The target is bacterial 2-amino-4-hydroxy-6-hydroxymethyldihydropteridine pyrophosphokinase.

Target sequence: MENSVFIGLGSNQGEMIKNCNQAIEEILKLDGCSLIAKSSWYYTQPWGKEDQDWFVNGVIQIRTHLNPHELLLKLKEIESQLGRKYISRWGPRSIDADILFYGHLQFKSSDLEIPHPRIHQRKFVLIPMAEIAPHFIHPVFHKTIVELLNNVSDSKKVIRVIKGIYIR

Starting minibinder sequence: MREFTEEEERRARETAERLLEENPDEEVEIIIELYVEEFKDLPNYEQLFDIFFRVFNEWRRRR

This is the structural model for those sequences.
Amino acid sequence: MENSVFIGLGSNQGEMIKNCNQAIEEILKLDGCSLIAKSSWYYTQPWGKEDQDWFVNGVIQIRTHLNPHELLLKLKEIESQLGRKYISRWGPRSIDADILFYGHLQFKSSDLEIPHPRIHQRKFVLIPMAEIAPHFIHPVFHKTIVELLNNVSDSKKVIRVIKGIYIR
Amino acid sequence: MREFTEEEERRARETAERLLEENPDEEVEIIIELYVEEFKDLPNYEQLFDIFFRVFNEWRRRR
């Protein structure tokens, strides 16, 4: 069976959209990984401390032969490669790449929980997920992404990054 | 899509700074709309937004 995986991407330092696109490029270089779908980028208000920088977030759907732990390790390597170097006044490249879903698998260990435990509470995940997979059924809550989005109580802003033209 | 020249980057950064300073109480979506309107002829939309969001984050930190 092919493994269909959703990965959440985020950056709040430097050239944030560029950082996220570079992470996608590195993920797709992984043997046995190919892109199925990619959401728009979104500018998102941070959770927790309100004085934190805002993020760029998005979601990709990939096909992969990597099992969940192998994929986690590769994502951590990519985060380290792209996120630990501080090389400009715009700050270090910082990238987060999280496994959101691995097919309909439910799995928990000390360093990995699938599905990601807070998806259902966060518009910055649910909105890009709804763009690319609105009818995907969360394996724990047995609700579609759209149903989860319609019921979430998150009030944080999520602003879609769209190409170019505002109609007046 | 080609990257912005240094002049285009400077113009975009300065415009974002101006709009934020002139409209300190305005919703960021409205400021983004004003900003994008001034640069609708520049094709690299992702770079345009990366510049705005960096300026916005810096502007918020100065508060």

All structures here are computed rather than measured, so read every effect on binding as a prediction.

## Variant 1

The binder's valine 36 to glutamine (helix 2) and phenylalanine 53 to methionine (helix 3) together increase predicted affinity. Val36 rests against target Tyr166, whereas Gln36 lies against target Gly164 and hydrogen-bonds to its backbone. Phe53 contacts target Met16, Tyr43, Val56 and Val161, while Met53 keeps Met16 and Tyr43 and reaches Trp54. Flexible methionine may suit this hydrophobic patch, though either substitution could account for the gain. This variant becomes the baseline.

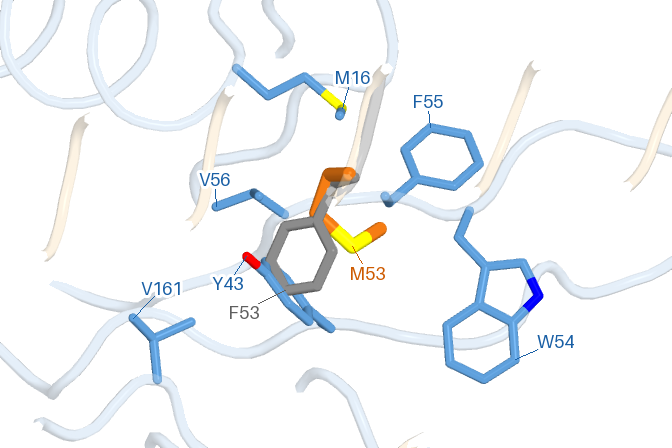
Phenylalanine 53 to methionine, with the old side chain in gray, the new one in orange, and target residues including Met16, Tyr43 and Trp54 in blue. Dashes in these pictures mark polar contacts in a single prediction; the text counts only contacts that most of the models share.

## Variant 2

With glutamate 33 to leucine (helix 2) and arginine 61 to lysine (helix 3), predicted binding is weaker. Leu33 trades a salt bridge with target Arg168 for nonpolar contact with target Tyr166. Lys61 preserves the salt bridge to target Asp53. The lost charge pair is the visible difference, but lysine may also be a poorer partner than arginine. Neither substitution is kept.

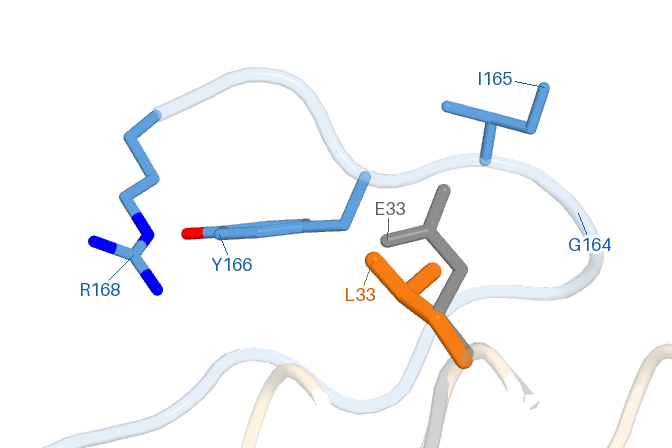
Glutamate 33 to leucine, near target Tyr166 and Arg168.

## Variant 3

Combining isoleucine 32 to tryptophan (helix 2) with asparagine 57 to tyrosine (helix 3) lowers predicted affinity. Ile32 touches target Tyr43 and Tyr166, but Trp32 contacts target Val161 and hydrogen-bonds to its backbone. Tyr57 retains asparagine's contacts with target Asp53 and Trp54. The binder shifts, perhaps to accommodate the larger rings, and despite some new contacts loses salt bridges to target Lys157 and Arg168. The baseline stays.

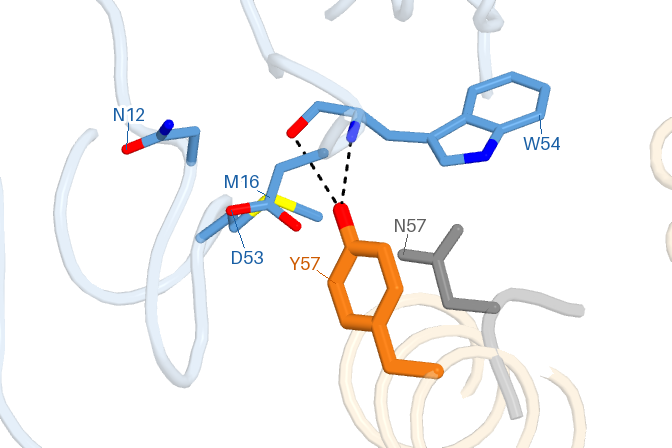
Asparagine 57 to tyrosine, beside target Asp53 and Trp54.

## Variant 4

Isoleucine 32 to valine and glutamine 36 to tyrosine, both in helix 2, are predicted to be very harmful together. The model finds no reliable binding arrangement, so new contacts cannot be read. Valine may leave a gap by target Tyr43 and Tyr166, or tyrosine may be too bulky where glutamine meets target Gly164. Both are dropped.

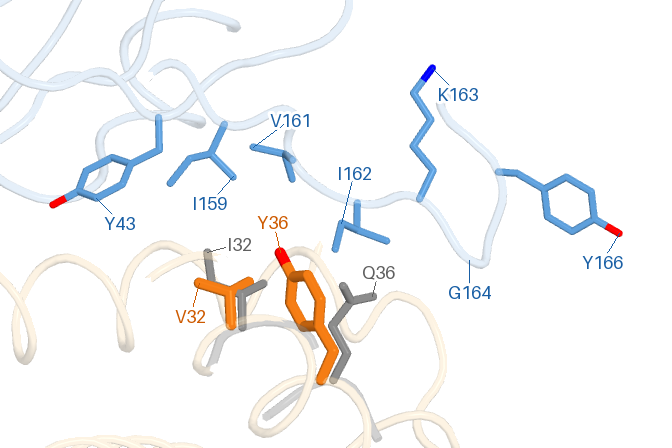
Glutamine 36 to tyrosine and isoleucine 32 to valine, with target Tyr43, Gly164 and Tyr166.

## Variant 5

Predicted affinity decreases with glutamate 3 to lysine and leucine 42 to phenylalanine, both in binder loops. Glu3 forms a salt bridge with target Lys18, whereas Lys3 has no lasting target contact and could be repelled by that positive charge. Leu42 has no consistent partner, and Phe42 only grazes target Lys163, offering little in return. The baseline is unchanged.

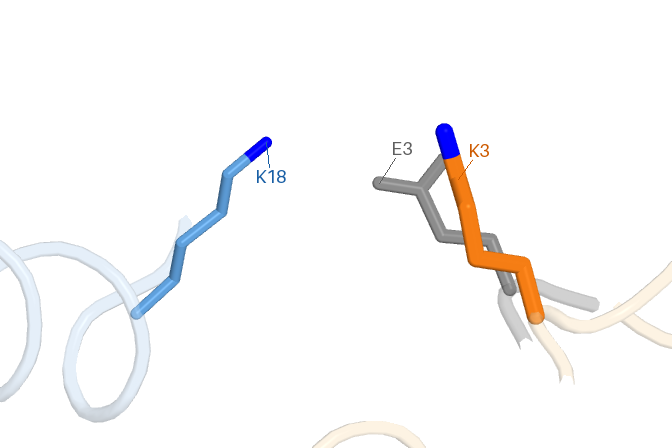
Glutamate 3 to lysine, with target Lys18.

## Variant 6

Helix 3 receives phenylalanine 49 to tyrosine and arginine 61 to asparagine, and predicted binding is weaker. Phe49 contacts target Tyr43, Val161 and Ile162, but Tyr49 keeps only Val161, suggesting that a hydroxyl fits poorly in these largely nonpolar surroundings. Asn61 replaces the salt bridge to target Asp53 with a hydrogen bond. Helix 2 also loses polar links to target Gly164 and Arg168. The pair is set aside.

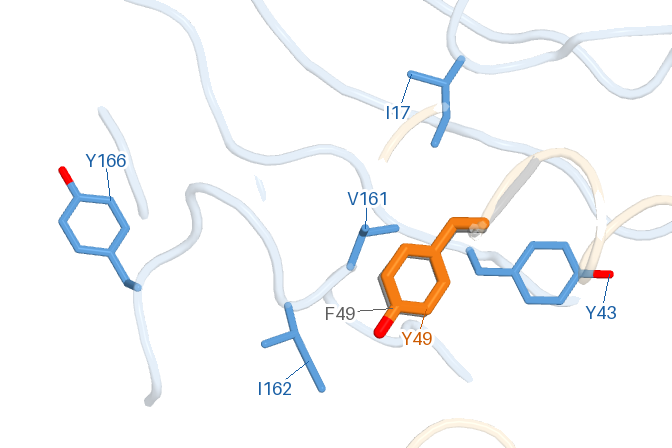
Phenylalanine 49 to tyrosine, among target Tyr43, Val161 and Ile162.

## Variant 7

Glutamine 36 to arginine (helix 2) plus aspartate 50 to tyrosine (helix 3) gives much lower predicted affinity. No dependable complex emerges. In the baseline, Asp50 hydrogen-bonds to the backbone of target Met16, Ile17 and Lys18, at the start of a helix. Exposed backbone NH groups at such a site suit a small carboxylate, which tyrosine cannot imitate. Arg36 may also disturb the contact with target Gly164. Neither carries forward.

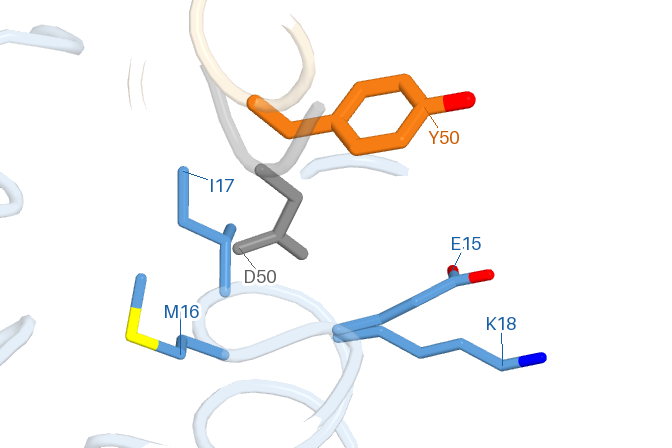
Aspartate 50 to tyrosine, beside target Glu15, Met16, Ile17 and Lys18.

## Variant 8

Predicted binding is much weaker after tyrosine 45 to alanine and asparagine 57 to glutamine, both in helix 3. Tyr45 lies against target Val161 and Lys163, while little Ala45 merely brushes target Lys163 and Gly164. Gln57 still touches target Asp53 and hydrogen-bonds to the Trp54 backbone, but no longer packs against Trp54. The salt bridge to target Arg168 also goes. Looser packing at either position could contribute, and the baseline stands.

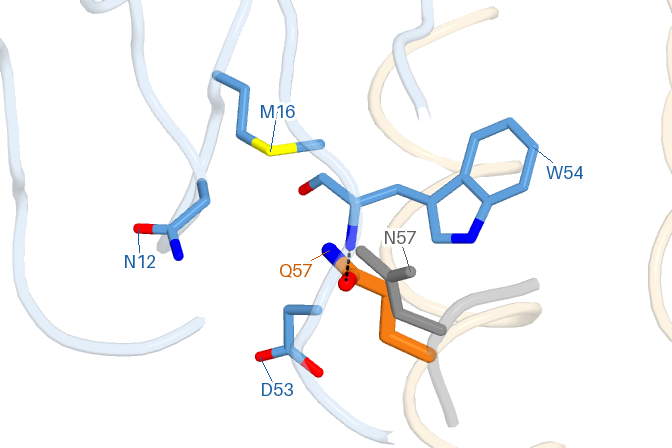
Asparagine 57 to glutamine, near target Asp53 and Trp54.

## Variant 9

Pairing glutamate 46 to lysine with arginine 60 to lysine, both in helix 3, sharply decreases predicted affinity. The binder cannot be placed with confidence. Baseline Glu46 touches target Ile17 and hydrogen-bonds to target Asn21, and Arg60 lies on target Trp54 while hydrogen-bonding to the backbone of Glu50 and Gln52. Charge reversal could disrupt the first site, and lysine lacks the broad, flat guanidinium group that may suit the second. Both are discarded.

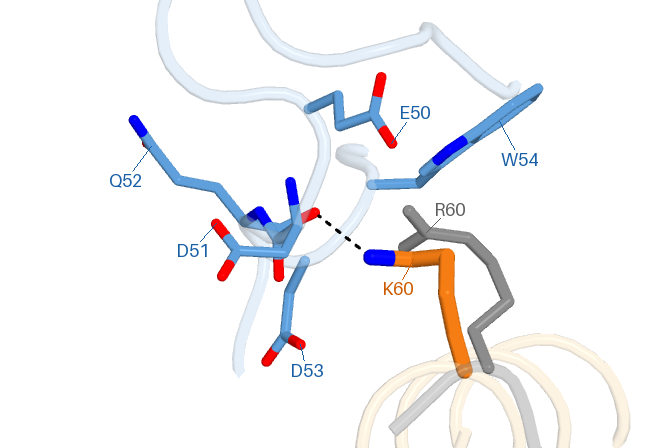
Arginine 60 to lysine, with target Glu50, Gln52 and Trp54.

## Variant 10

Glutamate 29 to leucine (helix 2) and phenylalanine 56 to tryptophan (helix 3) make predicted binding far weaker. Leu29 keeps contact with target Ile159 and adds Tyr166, but forfeits the salt bridge to target Lys157. Trp56 stays against target Trp54 and adds packing and a hydrogen bond with Tyr43. Meanwhile, binder Phe49 loses target Tyr43, binder Met53 loses target Trp54, and the salt bridge to target Arg168 disappears. The added contacts may come at their neighbors' expense. The baseline remains.

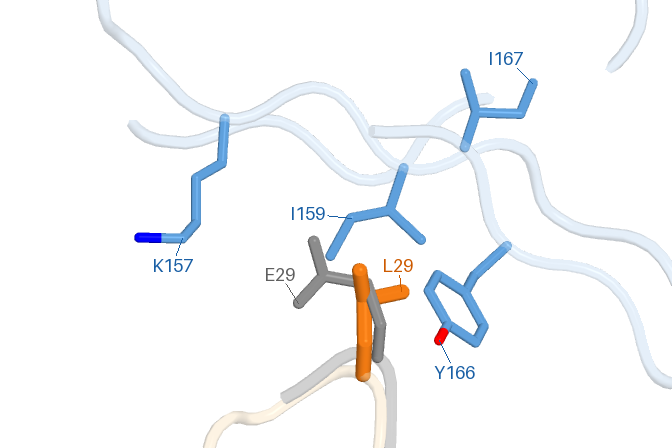
Glutamate 29 to leucine, near target Lys157, Ile159 and Tyr166.

## Variant 11

Predicted affinity is far lower with aspartate 50 to lysine and asparagine 57 to tyrosine in helix 3. The modeled complex is too uncertain to interpret. Lysine cannot accept the backbone hydrogen bonds that Asp50 receives from target Met16, Ile17 and Lys18. Tyr57 also appears in variant 3, where the loss is smaller, so suspicion falls mainly on Lys50, although neither is tested alone. Neither is retained.

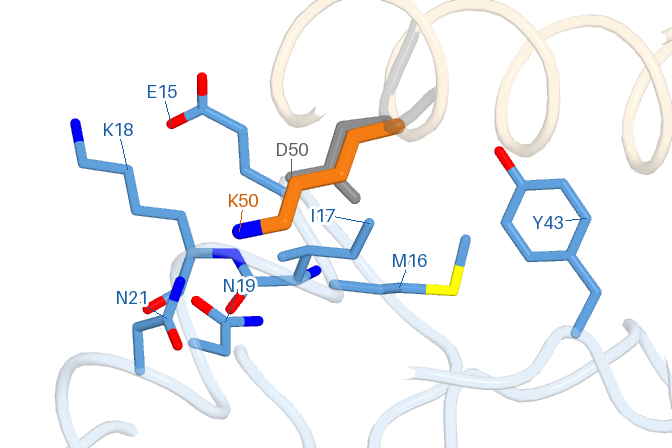
Aspartate 50 to lysine, with the variant laid onto the baseline's pose beside target Met16, Ile17 and Lys18.

## Variant 12

Together, glutamine 36 to phenylalanine (helix 2) and arginine 61 to tyrosine (helix 3) are predicted to be strongly harmful. No trustworthy placement results. Phenylalanine's side chain cannot hydrogen-bond to the target Gly164 backbone, and tyrosine cannot form a salt bridge with target Asp53. Alongside variants 4 and 7, this hints that large side chains fit badly at position 36, though each comes with a second substitution. The baseline holds.

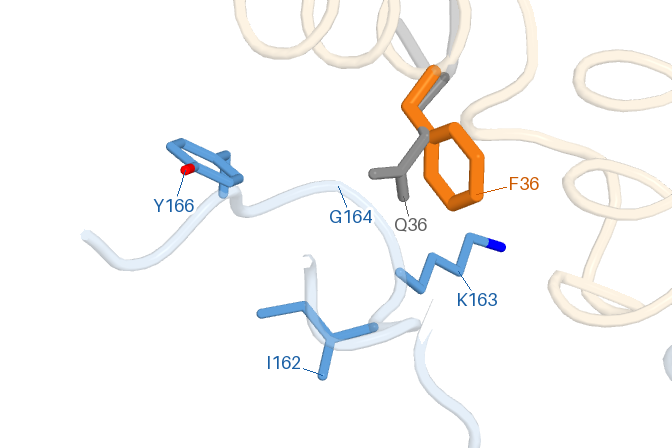
Glutamine 36 to phenylalanine, near target Lys163, Gly164 and Tyr166.

## Variant 13

Glutamate 3 to aspartate (loop) with arginine 61 to histidine (helix 3) leaves predicted affinity about the same. The shorter Asp3 loses the salt bridge to target Lys18, and His61 hydrogen-bonds to target Asp53 in place of a salt bridge. The link to target Arg168 goes too, while new packing appears on target Lys163 and Tyr43. These salt bridges therefore seem dispensable here, so their loss alone may not explain earlier declines. The baseline is kept.

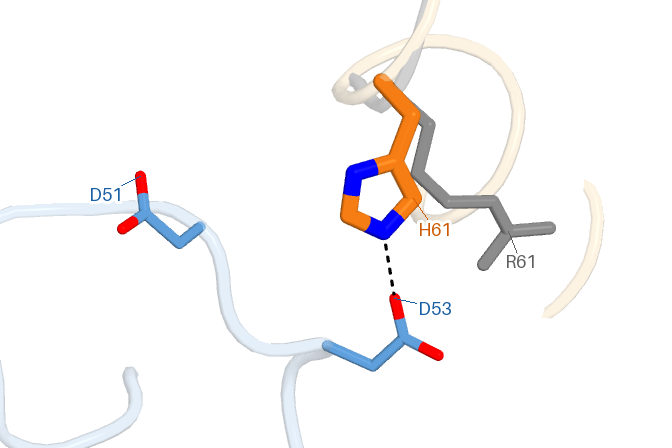
Arginine 61 to histidine, with target Asp51 and Asp53.

## Variant 14

With tyrosine 45 to leucine and arginine 54 to methionine, both in helix 3, predicted binding is stronger. Leu45 gives up contacts with target Val161 and Lys163 and only skims Ile162. Met54 rests on target Gly14, as arginine does, possibly with a smaller cost for shedding water. Binder Glu46 gains target Ile162 and binder Met53 gains target Val56, while polar links to target Gly164 and Arg168 vanish. The contacts do not clearly explain the gain or assign it to either substitution. This variant is the new baseline.

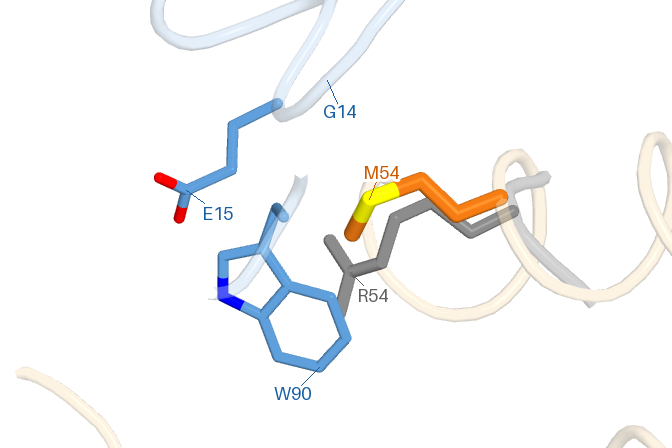
Arginine 54 to methionine, near target Gly14, Glu15 and Trp90.

## Variant 15

Asparagine 44 to glutamine (loop) and phenylalanine 49 to leucine (helix 3) are predicted to be harmless, with little change in affinity. Neither residue at position 44 consistently touches the target. Leu49 keeps phenylalanine's contacts with target Val161 and Ile162 and adds Ile17 and Tyr43, while binder Met53 loses target Val56. Position 49 appears to need hydrophobic bulk more than an aromatic ring. Without a gain, the baseline stays.

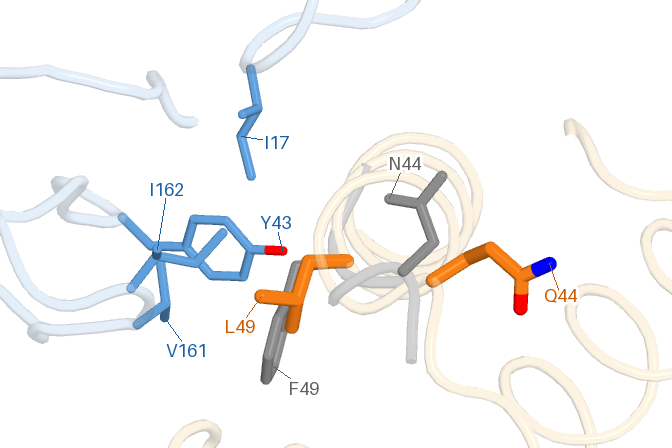
Phenylalanine 49 to leucine and asparagine 44 to glutamine, with target Ile17, Tyr43, Val161 and Ile162.

## Variant 16

Predicted affinity decreases steeply with glutamate 3 to tryptophan (loop) and asparagine 57 to alanine (helix 3). Trp3 leans on target Lys18 instead of forming a salt bridge. In this baseline, Asn57 contacts target Asp53 and hydrogen-bonds to target Tyr43 and the Trp54 backbone, whereas Ala57 scarcely reaches Asp53. Since variant 13 tolerates losing the Lys18 salt bridge, the missing amide at position 57 is the likelier cause. Both substitutions are left behind.

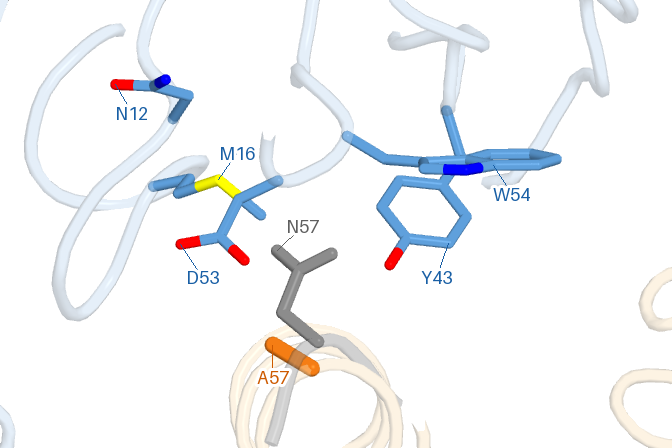
Asparagine 57 to alanine, among target Tyr43, Asp53 and Trp54.

## Variant 17

Glutamate 6 to aspartate (helix 1) and aspartate 50 to glycine (helix 3) yield much weaker predicted binding. Glu6 has no regular target partner, and Asp6 gains a salt bridge with target Arg89. Gly50, however, loses the hydrogen bonds to the backbone of target Met16, Ile17 and Lys18 and makes only glancing contact with Ile17 and Tyr43. That loss probably outweighs the new charge pair, and glycine may also destabilize the binder's helix. The baseline is unchanged.

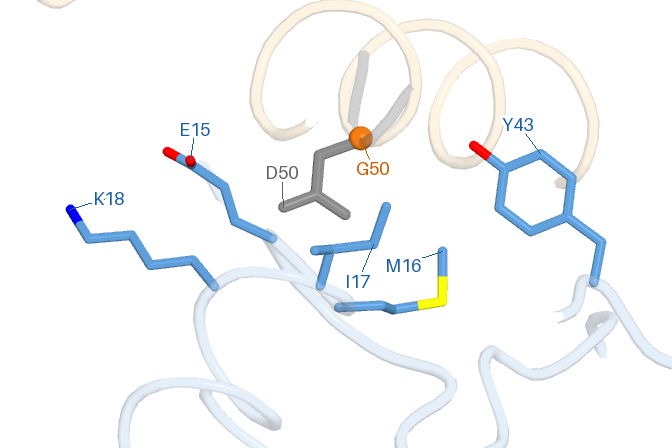
Aspartate 50 to glycine, beside target Met16, Ile17, Lys18 and Tyr43.

## The final design

Variant 14 is the best overall, with a confidently modeled interface and much higher predicted affinity than the start. It carries valine 36 to glutamine, tyrosine 45 to leucine, phenylalanine 53 to methionine and arginine 54 to methionine.

Final sequence: MREFTEEEERRARETAERLLEENPDEEVEIIIELYQEEFKDLPNLEQLFDIFMMVFNEWRRRR

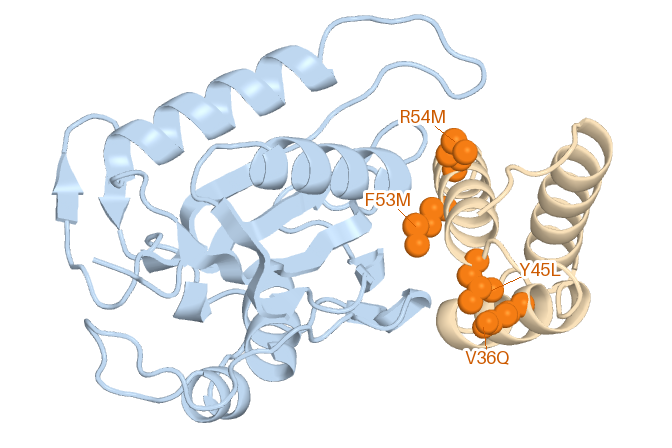
The final complex, with the target in pale blue, the binder in pale orange and side chains that differ from the start as orange spheres.

## What the predictions favor

Binder helix 3 carries most of the interface, and the predictions favor keeping its polar anchors: Asp50 at the backbone of target Met16, Ile17 and Lys18, and Asn57 at target Tyr43 and Trp54. Every variant replacing either has lower predicted affinity. Glu46 near target Asn21 and Arg60 along the target Glu50 to Trp54 loop also look worth preserving, though all this evidence comes from paired substitutions.

Around these anchors, the predictions favor moderately sized hydrophobic side chains: phenylalanine or leucine at 49 against target Val161 and Ile162, methionine at 53 against target Met16 and Tyr43, methionine at 54 over target Gly14, phenylalanine at 56 against target Tyr43 and Trp54, and leucine at 45. On helix 2, Val28 covers target Trp54 and Glu29 pairs with target Lys157. The salt bridges from positions 3 and 61 seem less essential, although only the aspartate and histidine pair proves tolerable there.

The predictions argue against large rings at binder positions 32, 36 and 57, tyrosine at 49, tryptophan at 56, and lysine at 3, 46 or 60. Above all, they disfavor giving up the small acidic side chain at position 50.